# Reshaping a nanobody against an I78 family peptidase inhibitor

The target, an I78 family peptidase inhibitor from Sphingomonas: MKAGSIAVTLAAMALAGCATMTEAPPTGPCRVTQAMHQRYAGATFRERLRRTIQRDANAPVARILRDGVPATMDFRPERIDIHLDDGGRIDGLRCG

The starting nanobody: QVQLVESGGGLVQAGDSLRLSCAASGLTISTYTLGWFRQAPGREREFVASIYVSGNARYGTDSVKGRFAISRDNAKNTMYLQMNSLKPEDTAVYYCAAKGFGNFGGLYNYWGQGTQVTVSS

Predicted complex (target, then binder):
């Protein structure tokens, strides 16, 4: 009963690893794709959507921007900027 | 290759209405914030109105907000400015402009050639 025990252990470990994974938090750097522009354009912003956008962009940090509100001019490669219109809908996504 | 073409300008009397159109080619306006600007002789270019991807609108002054209405028709790839109760101070060249989804906070990327609106007293 020596060789059979090793083979069973390896197969069980592979299945357990796939079945229990939670989504890993984003680590950066931020990436924004054209598909994200189409998906999020005009969408109503809410906290759940922020987290979805951060995962899609691989961005651990998010910043909300609006026209006429001052924001720092720094660039952060781990940050997703989410621009909202006056009605709270997304009209821009950009890393920085 | 990208073109924005304004139309609908002309000479009208105070109190009249005009509807400006901005037809786009070389881009699909559905993911663009669009705007109207105007410039009178000897003056700096002035923001008139913008319309976001969502369809929400923003106006430059309370006087414009009460008299002008910006709209978009994504199916026709065209933006409009309905101008009511026109006044001599509305006399200017009107420009349409567009900026892309990732270019927020920056200047508009694409501009039309302009259409003259002249309001006589």
């Amino acid at each position: 009963m020596k060789a059979g025990s090793i083979a069973v252990t390896l197969a069980a470990m592979a299945l357990a690893g796939c079945a229990t994974m939670t989504e890993a938090p984003p680590t950066g750097p931020c990436r924004v794709t054209q598909a994200m522009h189409q998906r999020y354009a005009g969408a109503t912003f809410r906290e759940r959507l922020r987290r979805t956008i951060q995962r899609d962009a691989n961005a651990p940090v998010a910043r909300i921007l609006r026209d006429g509100v001052p924001a720092t001019m720094d660039f952060r490669p781990e940050r997703i900027d989410i621009h909202l219109d006056d009605g709270g809908r997304i009209d821009g996504l950009r890393c920085g | 290759q990208v073109q924005l073409v304004e139309s609908g300008g002309g000479l009208v009397q105070a109190g009249d209405s005009l509807r400006l159109s901005c037809a786009a080619s070389g881009l699909t306006i559905s993911t663009y914030t669009l705007g109207w600007f105007r410039q009178a002789p000897g003056r700096e270019r002035e923001f008139v109105a913008s319309i976001y991807v969502s369809g929400n609108a923003r106006y430059g002054t309370d006087s414009v907000k009460g008299r002008f209405a910006i709209s978009r028709d994504n199916a026709k790839n065209t933006m409009y400015l309905q101008m009511n109760s026109l006044k001599p101070e509305d006399t200017a060249v009107y420009y349409c402009a567009a900026k892309g989804f990732g270019n927020f906070g920056g200047l508009y990327n694409y501009w039309g050639q302009g259409t003259q609106v002249t309001v006589s007293s």

The target's site includes a helical stretch around His37 and Gln38, neighbouring Ala41 and Gly42, and strands carrying Leu65, His83, Asp85 and Arg89 through Arg94. The binder meets it mainly with its CDR2 and CDR3 loops. Numbering is sequential along each chain, not by an antibody scheme. All structures and binding effects here are computed, not measured, and could be mistaken.

## T33N + Y52K

Q: Binder Thr33 grazes target Asp91, while Tyr52 hydrogen-bonds to target Asp67. Could these substitutions boost predicted affinity?

A: No, it likely stays level, so the start remains the running best. Lys52 forms salt bridges with both aspartates, but lost hydrogen bonds to target Asp85 and Arg94 may offset them.

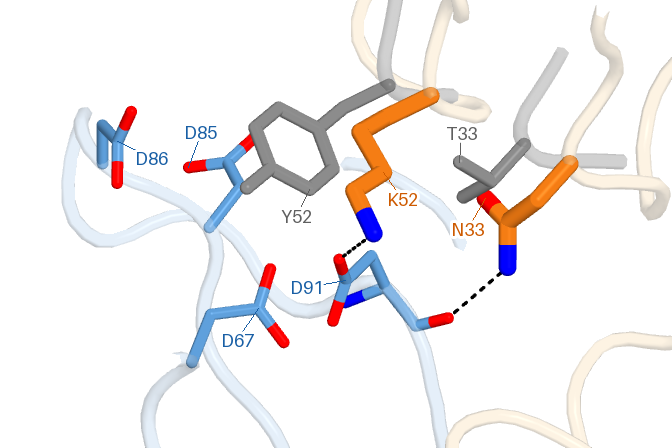
Y52K + T33N near target Asp67 and Asp91, with old side chains gray, new ones orange and target residues blue. Here and below, any dashes link polar atoms that lie close in one sampled model; only those that persist from model to model count as bonds in the text.

## T33Y + R58Y

Q: Binder Thr33 skims target Asp91, and Arg58 forms a salt bridge with target Asp67. Is this candidate a stronger predicted binder?

A: No, weaker, with no reliable pose. Losing the charge pair may contribute.

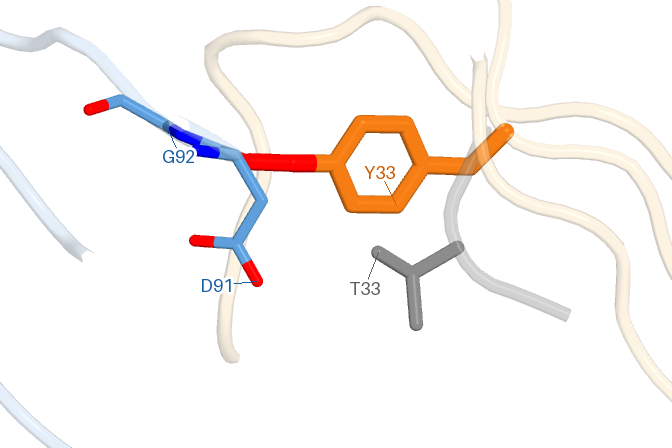
T33Y beside target Asp91 and Gly92.

## N56I + F101P

Q: Binder Asn56 hydrogen-bonds to target Asp85, and Phe101 covers target His37, Ala41 and Ile90 through Leu93. Keep or toss, on predicted binding?

A: Keep; it improves, giving a new running best. Ile56 rests against target Asp86, while Pro101 retains His37 and bonds backbone to backbone with target Leu93. Proline may stiffen CDR3 usefully, though neither substitution is tested alone.

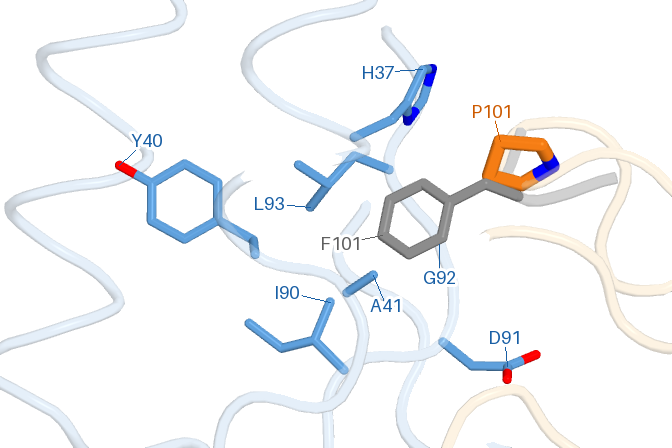
F101P among target His37, Ala41 and Leu93.

## Y52V + P101K + F104M

Q: Binder Tyr52 bonds to target Asp67, Pro101 to target Leu93, and Phe104 covers a strand patch around target Leu65, His83 and Leu93. Would these substitutions make predicted binding worse or better?

A: Much worse, and the pose is uncertain. Altering three contact residues together may remove too much support.

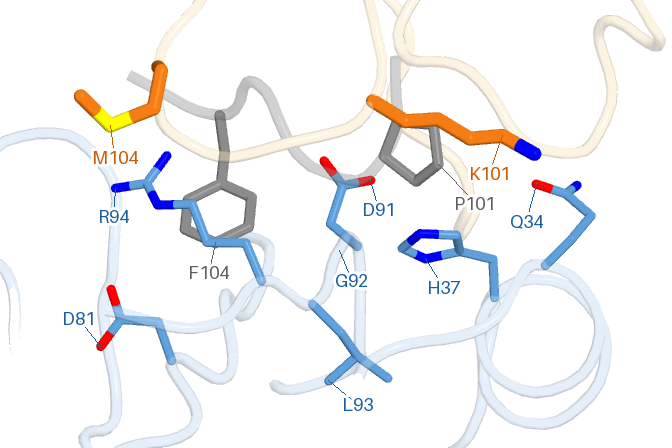
F104M + P101K overlaid on the earlier pose, near target His37, Leu93 and Arg94.

## S54A + N103L + F104Y

Q: Binder Ser54 hydrogen-bonds to target Asp85, Asn103 brushes target Arg94, and Phe104 fills the strand patch. Does this candidate hold on more tightly in the model?

A: Seemingly not; its predicted grip loosens sharply, with no dependable placement. Alanine cannot make serine's side-chain bond, and tyrosine's hydroxyl may suit the patch poorly.

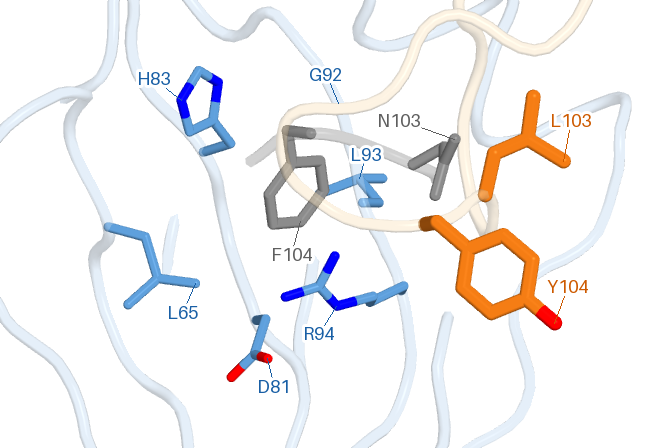
F104Y + N103L overlaid on the earlier pose, near target Leu65, His83 and Arg94.

## V53L + N109D

Q: Binder Val53 touches target Ala41 and bonds through its backbone to target Asp91; Asn109 has no lasting contact. Could this pair boost predicted affinity?

A: No, it likely falls. Leu53 reaches target His37 and Gln38, but the pose shifts and bonds to target Asp67 and Asp91 disappear. Asp109 makes no steady contact, so its role is unclear.

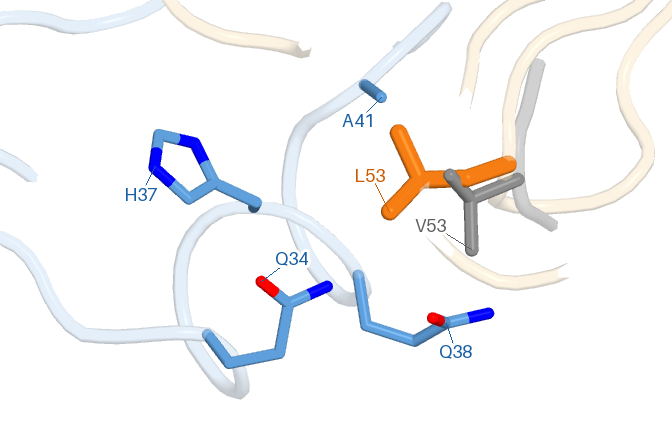
V53L near target His37, Gln38 and Ala41, with the old binder overlaid on the new pose.

## V53L + S54N + F104I

Q: Binder Val53 meets target Ala41, Ser54 bonds to target Asp85, and Phe104 occupies the strand patch. Is this candidate a stronger predicted binder?

A: Yes, stronger, and it becomes the running best. The pose shifts: Leu53 lies along the helix, Asn54 bonds to target Ala41's backbone, and Tyr52 now bonds to target Asp85. Ile104 covers the same patch. Since leucine did not help alongside N109D, the gain probably depends on its companions.

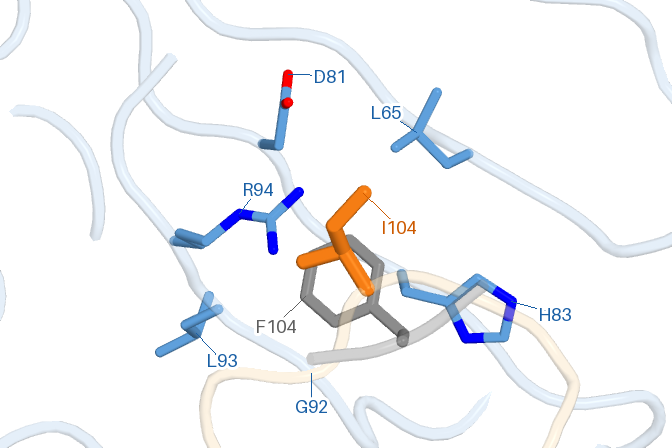
F104I against target Leu65, His83, Leu93 and Arg94.

## R58F + G105A

Q: Binder Arg58 now pairs with target Asp85, and Gly105 grazes target Asp67 and His83. Keep or toss, on predicted binding?

A: Toss; it worsens greatly, leaving no trustworthy pose. As with R58Y, an aromatic ring cannot supply the salt bridge, a plausible cause.

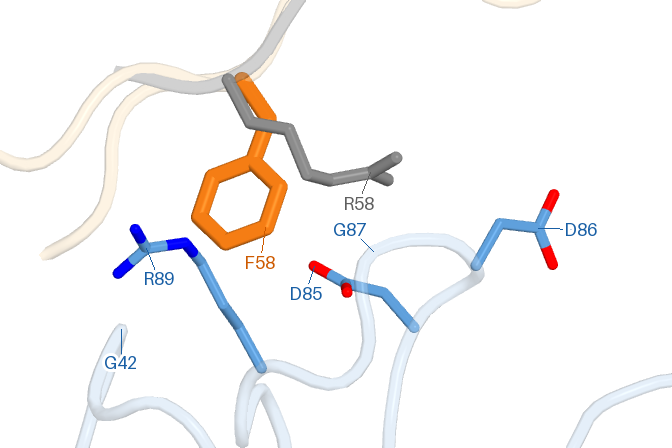
R58F overlaid on the earlier pose, near target Asp85 and Arg89.

## L53Q + G102D + I104W

Q: Binder Leu53 lines the helix, Gly102 skims target His37, Leu93 and Arg94, and Ile104 fills the strand patch. Would predicted binding get worse or better?

A: Far worse. Asp102 gains a backbone bond to target Arg94, but Gln53 hardly reaches the helix. Trp104 keeps the patch, yet its bulk may displace CDR3, as Pro101's bond to target Leu93 vanishes.

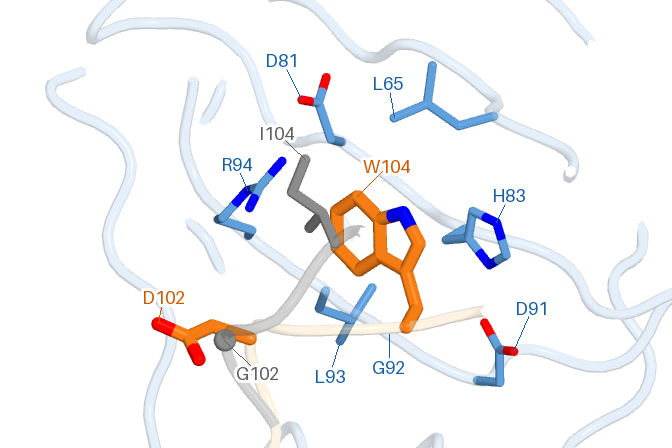
I104W + G102D near target His83, Leu93 and Arg94, with the old binder overlaid on the new pose.

## Y52H + I56A

Q: Binder Tyr52 bonds to target Asp85 and rests on target Ala41, Gly42 and Arg89; Ile56 brushes the last two. Is the modelled hold tighter?

A: Seemingly not; it loosens greatly and the placement is doubtful. Both side chains shrink, perhaps leaving CDR2 poorly supported.

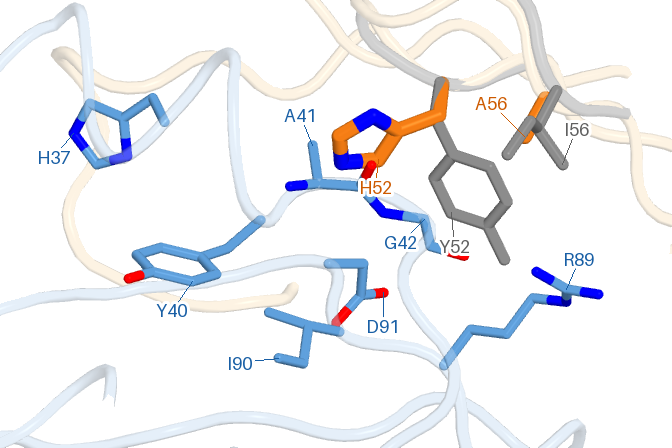
Y52H + I56A overlaid on the earlier pose, near target Ala41, Gly42 and Arg89.

## G100E + G102P

Q: Binder Gly100 lightly touches target Asp91, as Gly102 does target Leu93. Could replacing both boost predicted affinity?

A: No, it likely drops steeply. Pro102 meets target His83 and Gly92, while Glu100 finds no steady partner. The pose shifts and CDR2 loses packing, suggesting an unhelpful change in loop shape.

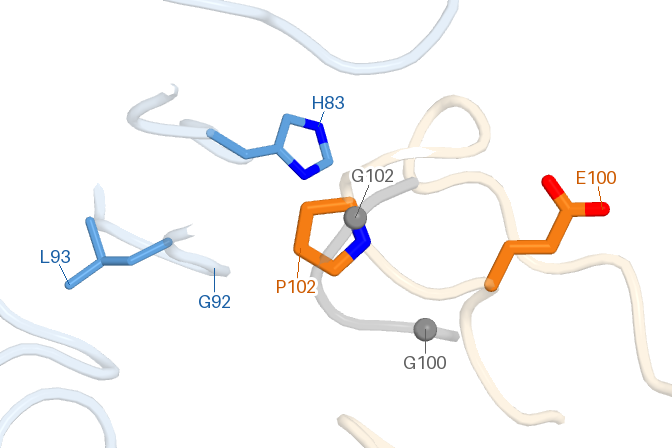
G102P + G100E near target His83 and Gly92, with the old binder overlaid on the new pose.

## L53Y + N54E + P101N

Q: Binder Leu53 and Pro101 touch target His37, and Asn54 bonds to target Ala41's backbone. Is this candidate a stronger predicted binder?

A: No, much weaker, without a credible pose. Glutamate cannot donate asparagine's hydrogen bond, though any of the three could be responsible.

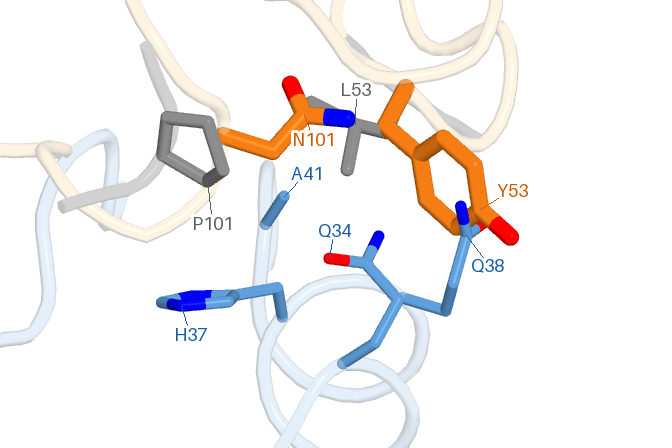
L53Y + P101N overlaid on the earlier pose, near target His37, Gln38 and Ala41.

## Y52F + G105E

Q: Binder Tyr52 bonds to target Asp85, and Gly105 sits lightly by target Asp67 and His83. Keep or toss, on predicted binding?

A: Toss; it worsens. Phe52 still packs but lacks the bonding hydroxyl. Glu105 gains a salt bridge with target Arg94, which apparently cannot offset that loss and the loss of binder Gly106's bond to target Asp67.

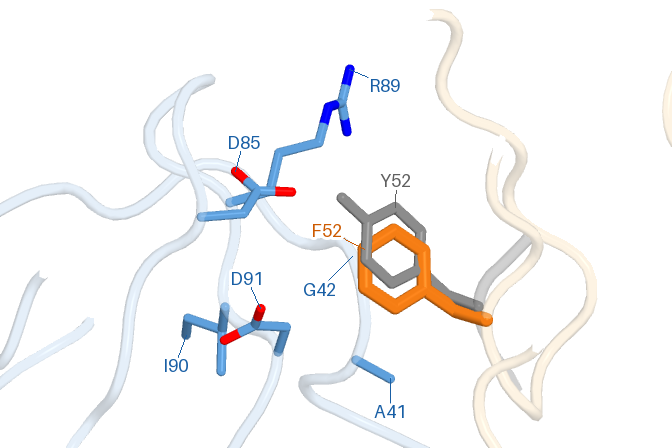
Y52F among target Ala41, Asp85 and Arg89.

## L53V + I104F

Q: Binder Leu53 spans target His37, Gln38 and Ala41, and Ile104 covers the strand patch. Would restoring the starting residues make predicted binding worse or better?

A: Much worse. Val53 keeps only Gln38. Phe104 covers the patch, but Pro101's backbone bond disappears, as it does with Trp104. This pose seems to disfavor a large ring here, though position 53 changes both times.

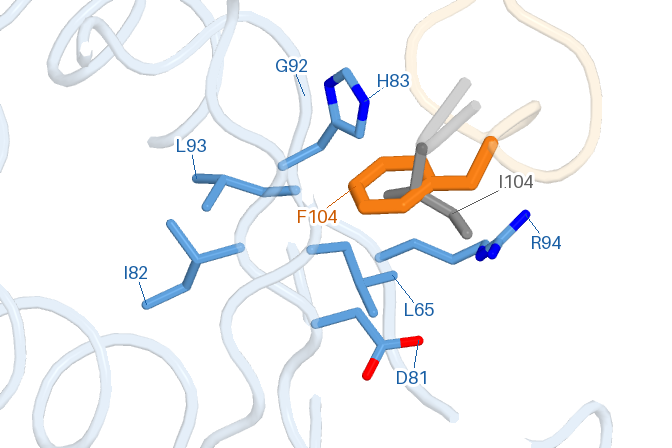
I104F against target Leu65, His83 and Leu93.

## L53I + N54S

Q: Binder Leu53 packs along the helix, and Asn54 bonds to target Ala41's backbone. Does this candidate hold on more tightly in the model?

A: Seemingly not; its predicted grip weakens sharply, and no pose is convincing. Isoleucine branches earlier and serine is shorter, so exact reach may matter.

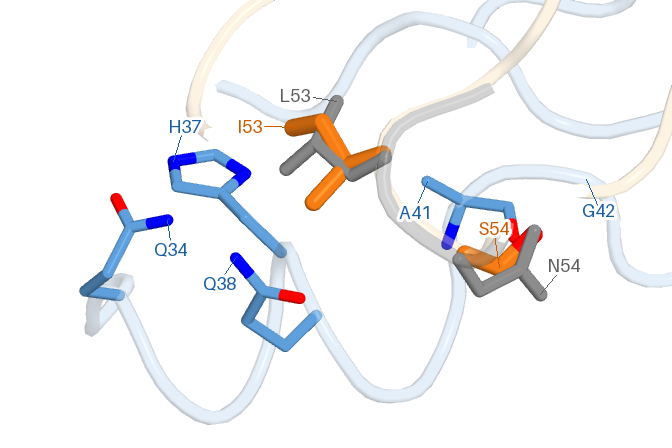
L53I + N54S overlaid on the earlier pose, near target His37, Gln38 and Ala41.

## G102T + G105S

Q: Binder Gly102 grazes target His37, Leu93 and Arg94, and Gly105 grazes target Asp67 and His83. Could this pair boost predicted affinity?

A: Yes, it likely does, making a new running best. Ser105 gains a backbone hydrogen bond to target His83, while Thr102's contacts stay slight. Small polar replacements for glycine may steady the loop without crowding it.

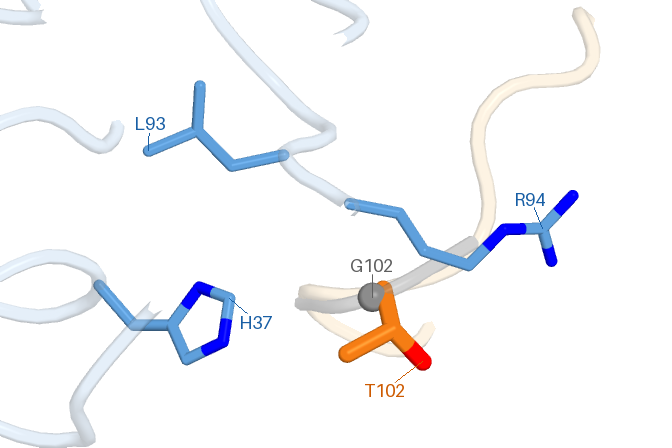
G102T near target His37, Leu93 and Arg94.

## I56A + T102G

Q: Binder Ile56 only brushes target Gly42 and Arg89, and Thr102 is similarly peripheral. Is this candidate a stronger predicted binder?

A: No, far weaker. Contacts at both positions look unchanged and do not explain it. Ser105's bond to target His83 disappears, hinting at an indirect effect on loop shape.

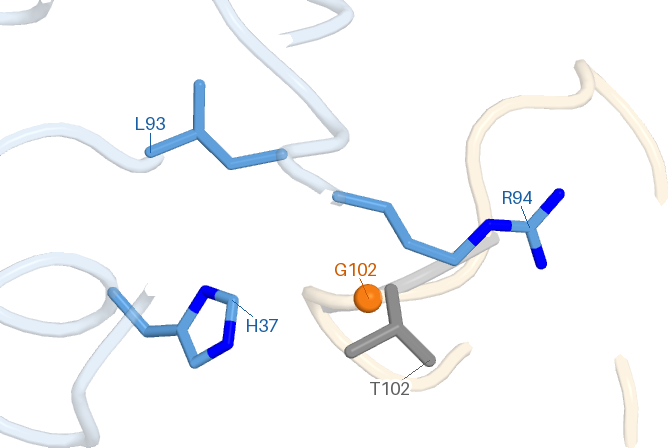
T102G near target His37, Leu93 and Arg94.

## G100H + S105I

Q: Binder Gly100 skims target Asp91, and Ser105 bonds to target His83. Keep or toss, on predicted binding?

A: Toss; it worsens. The His83 bond goes, as do those from binder Lys99 to target Asp91's backbone and binder Gly106 to target Asp67. The larger side chains may distort CDR3.

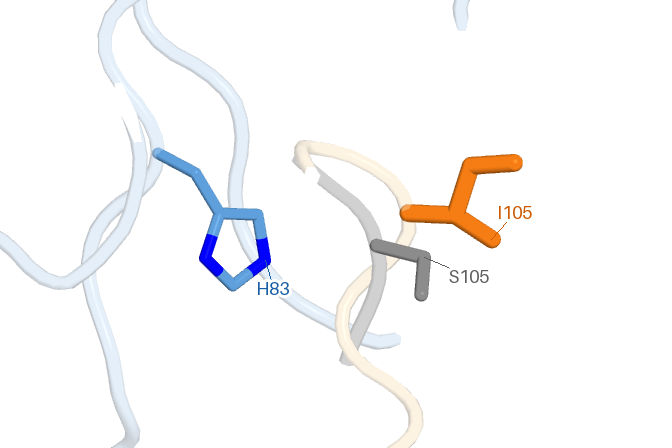
S105I beside target His83.

## What this target wants

The best design carries V53L + S54N + N56I + F101P + G102T + F104I + G105S: QVQLVESGGGLVQAGDSLRLSCAASGLTISTYTLGWFRQAPGREREFVASIYLNGIARYGTDSVKGRFAISRDNAKNTMYLQMNSLKPEDTAVYYCAAKGPTNISGLYNYWGQGTQVTVSS

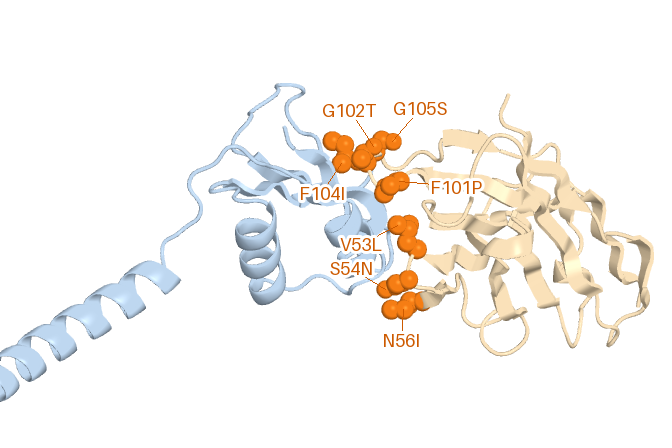
The whole final complex, with the target pale blue, the binder pale orange and side chains that differ from the start as orange spheres.

Its modelled interface is confident, and its predicted binding is far better than the start's. Because substitutions come in groups, individual preferences remain inferences.

In the binder's CDR2, the predictions favor tyrosine at 52 and positively charged arginine at 58, both engaging target Asp85. They favor leucine at 53 against the helix, together with a hydrogen-bond donor, asparagine, at 54 for target Ala41's backbone, and isoleucine over alanine at 56.

In CDR3, they favor Lys99 paired with target Asp91, proline at 101 by target His37 and Leu93, and compact, hydrophobic isoleucine at 104 on the strand patch. Small polar residues suit 102 and 105, with backbone bonds from binder Ser105 and Gly106 reaching target His83 and Asp67.

The predictions argue against aromatics at 58, large rings at 104 in this pose, bulky residues at 100 or 105, and new salt bridges that cost existing hydrogen bonds.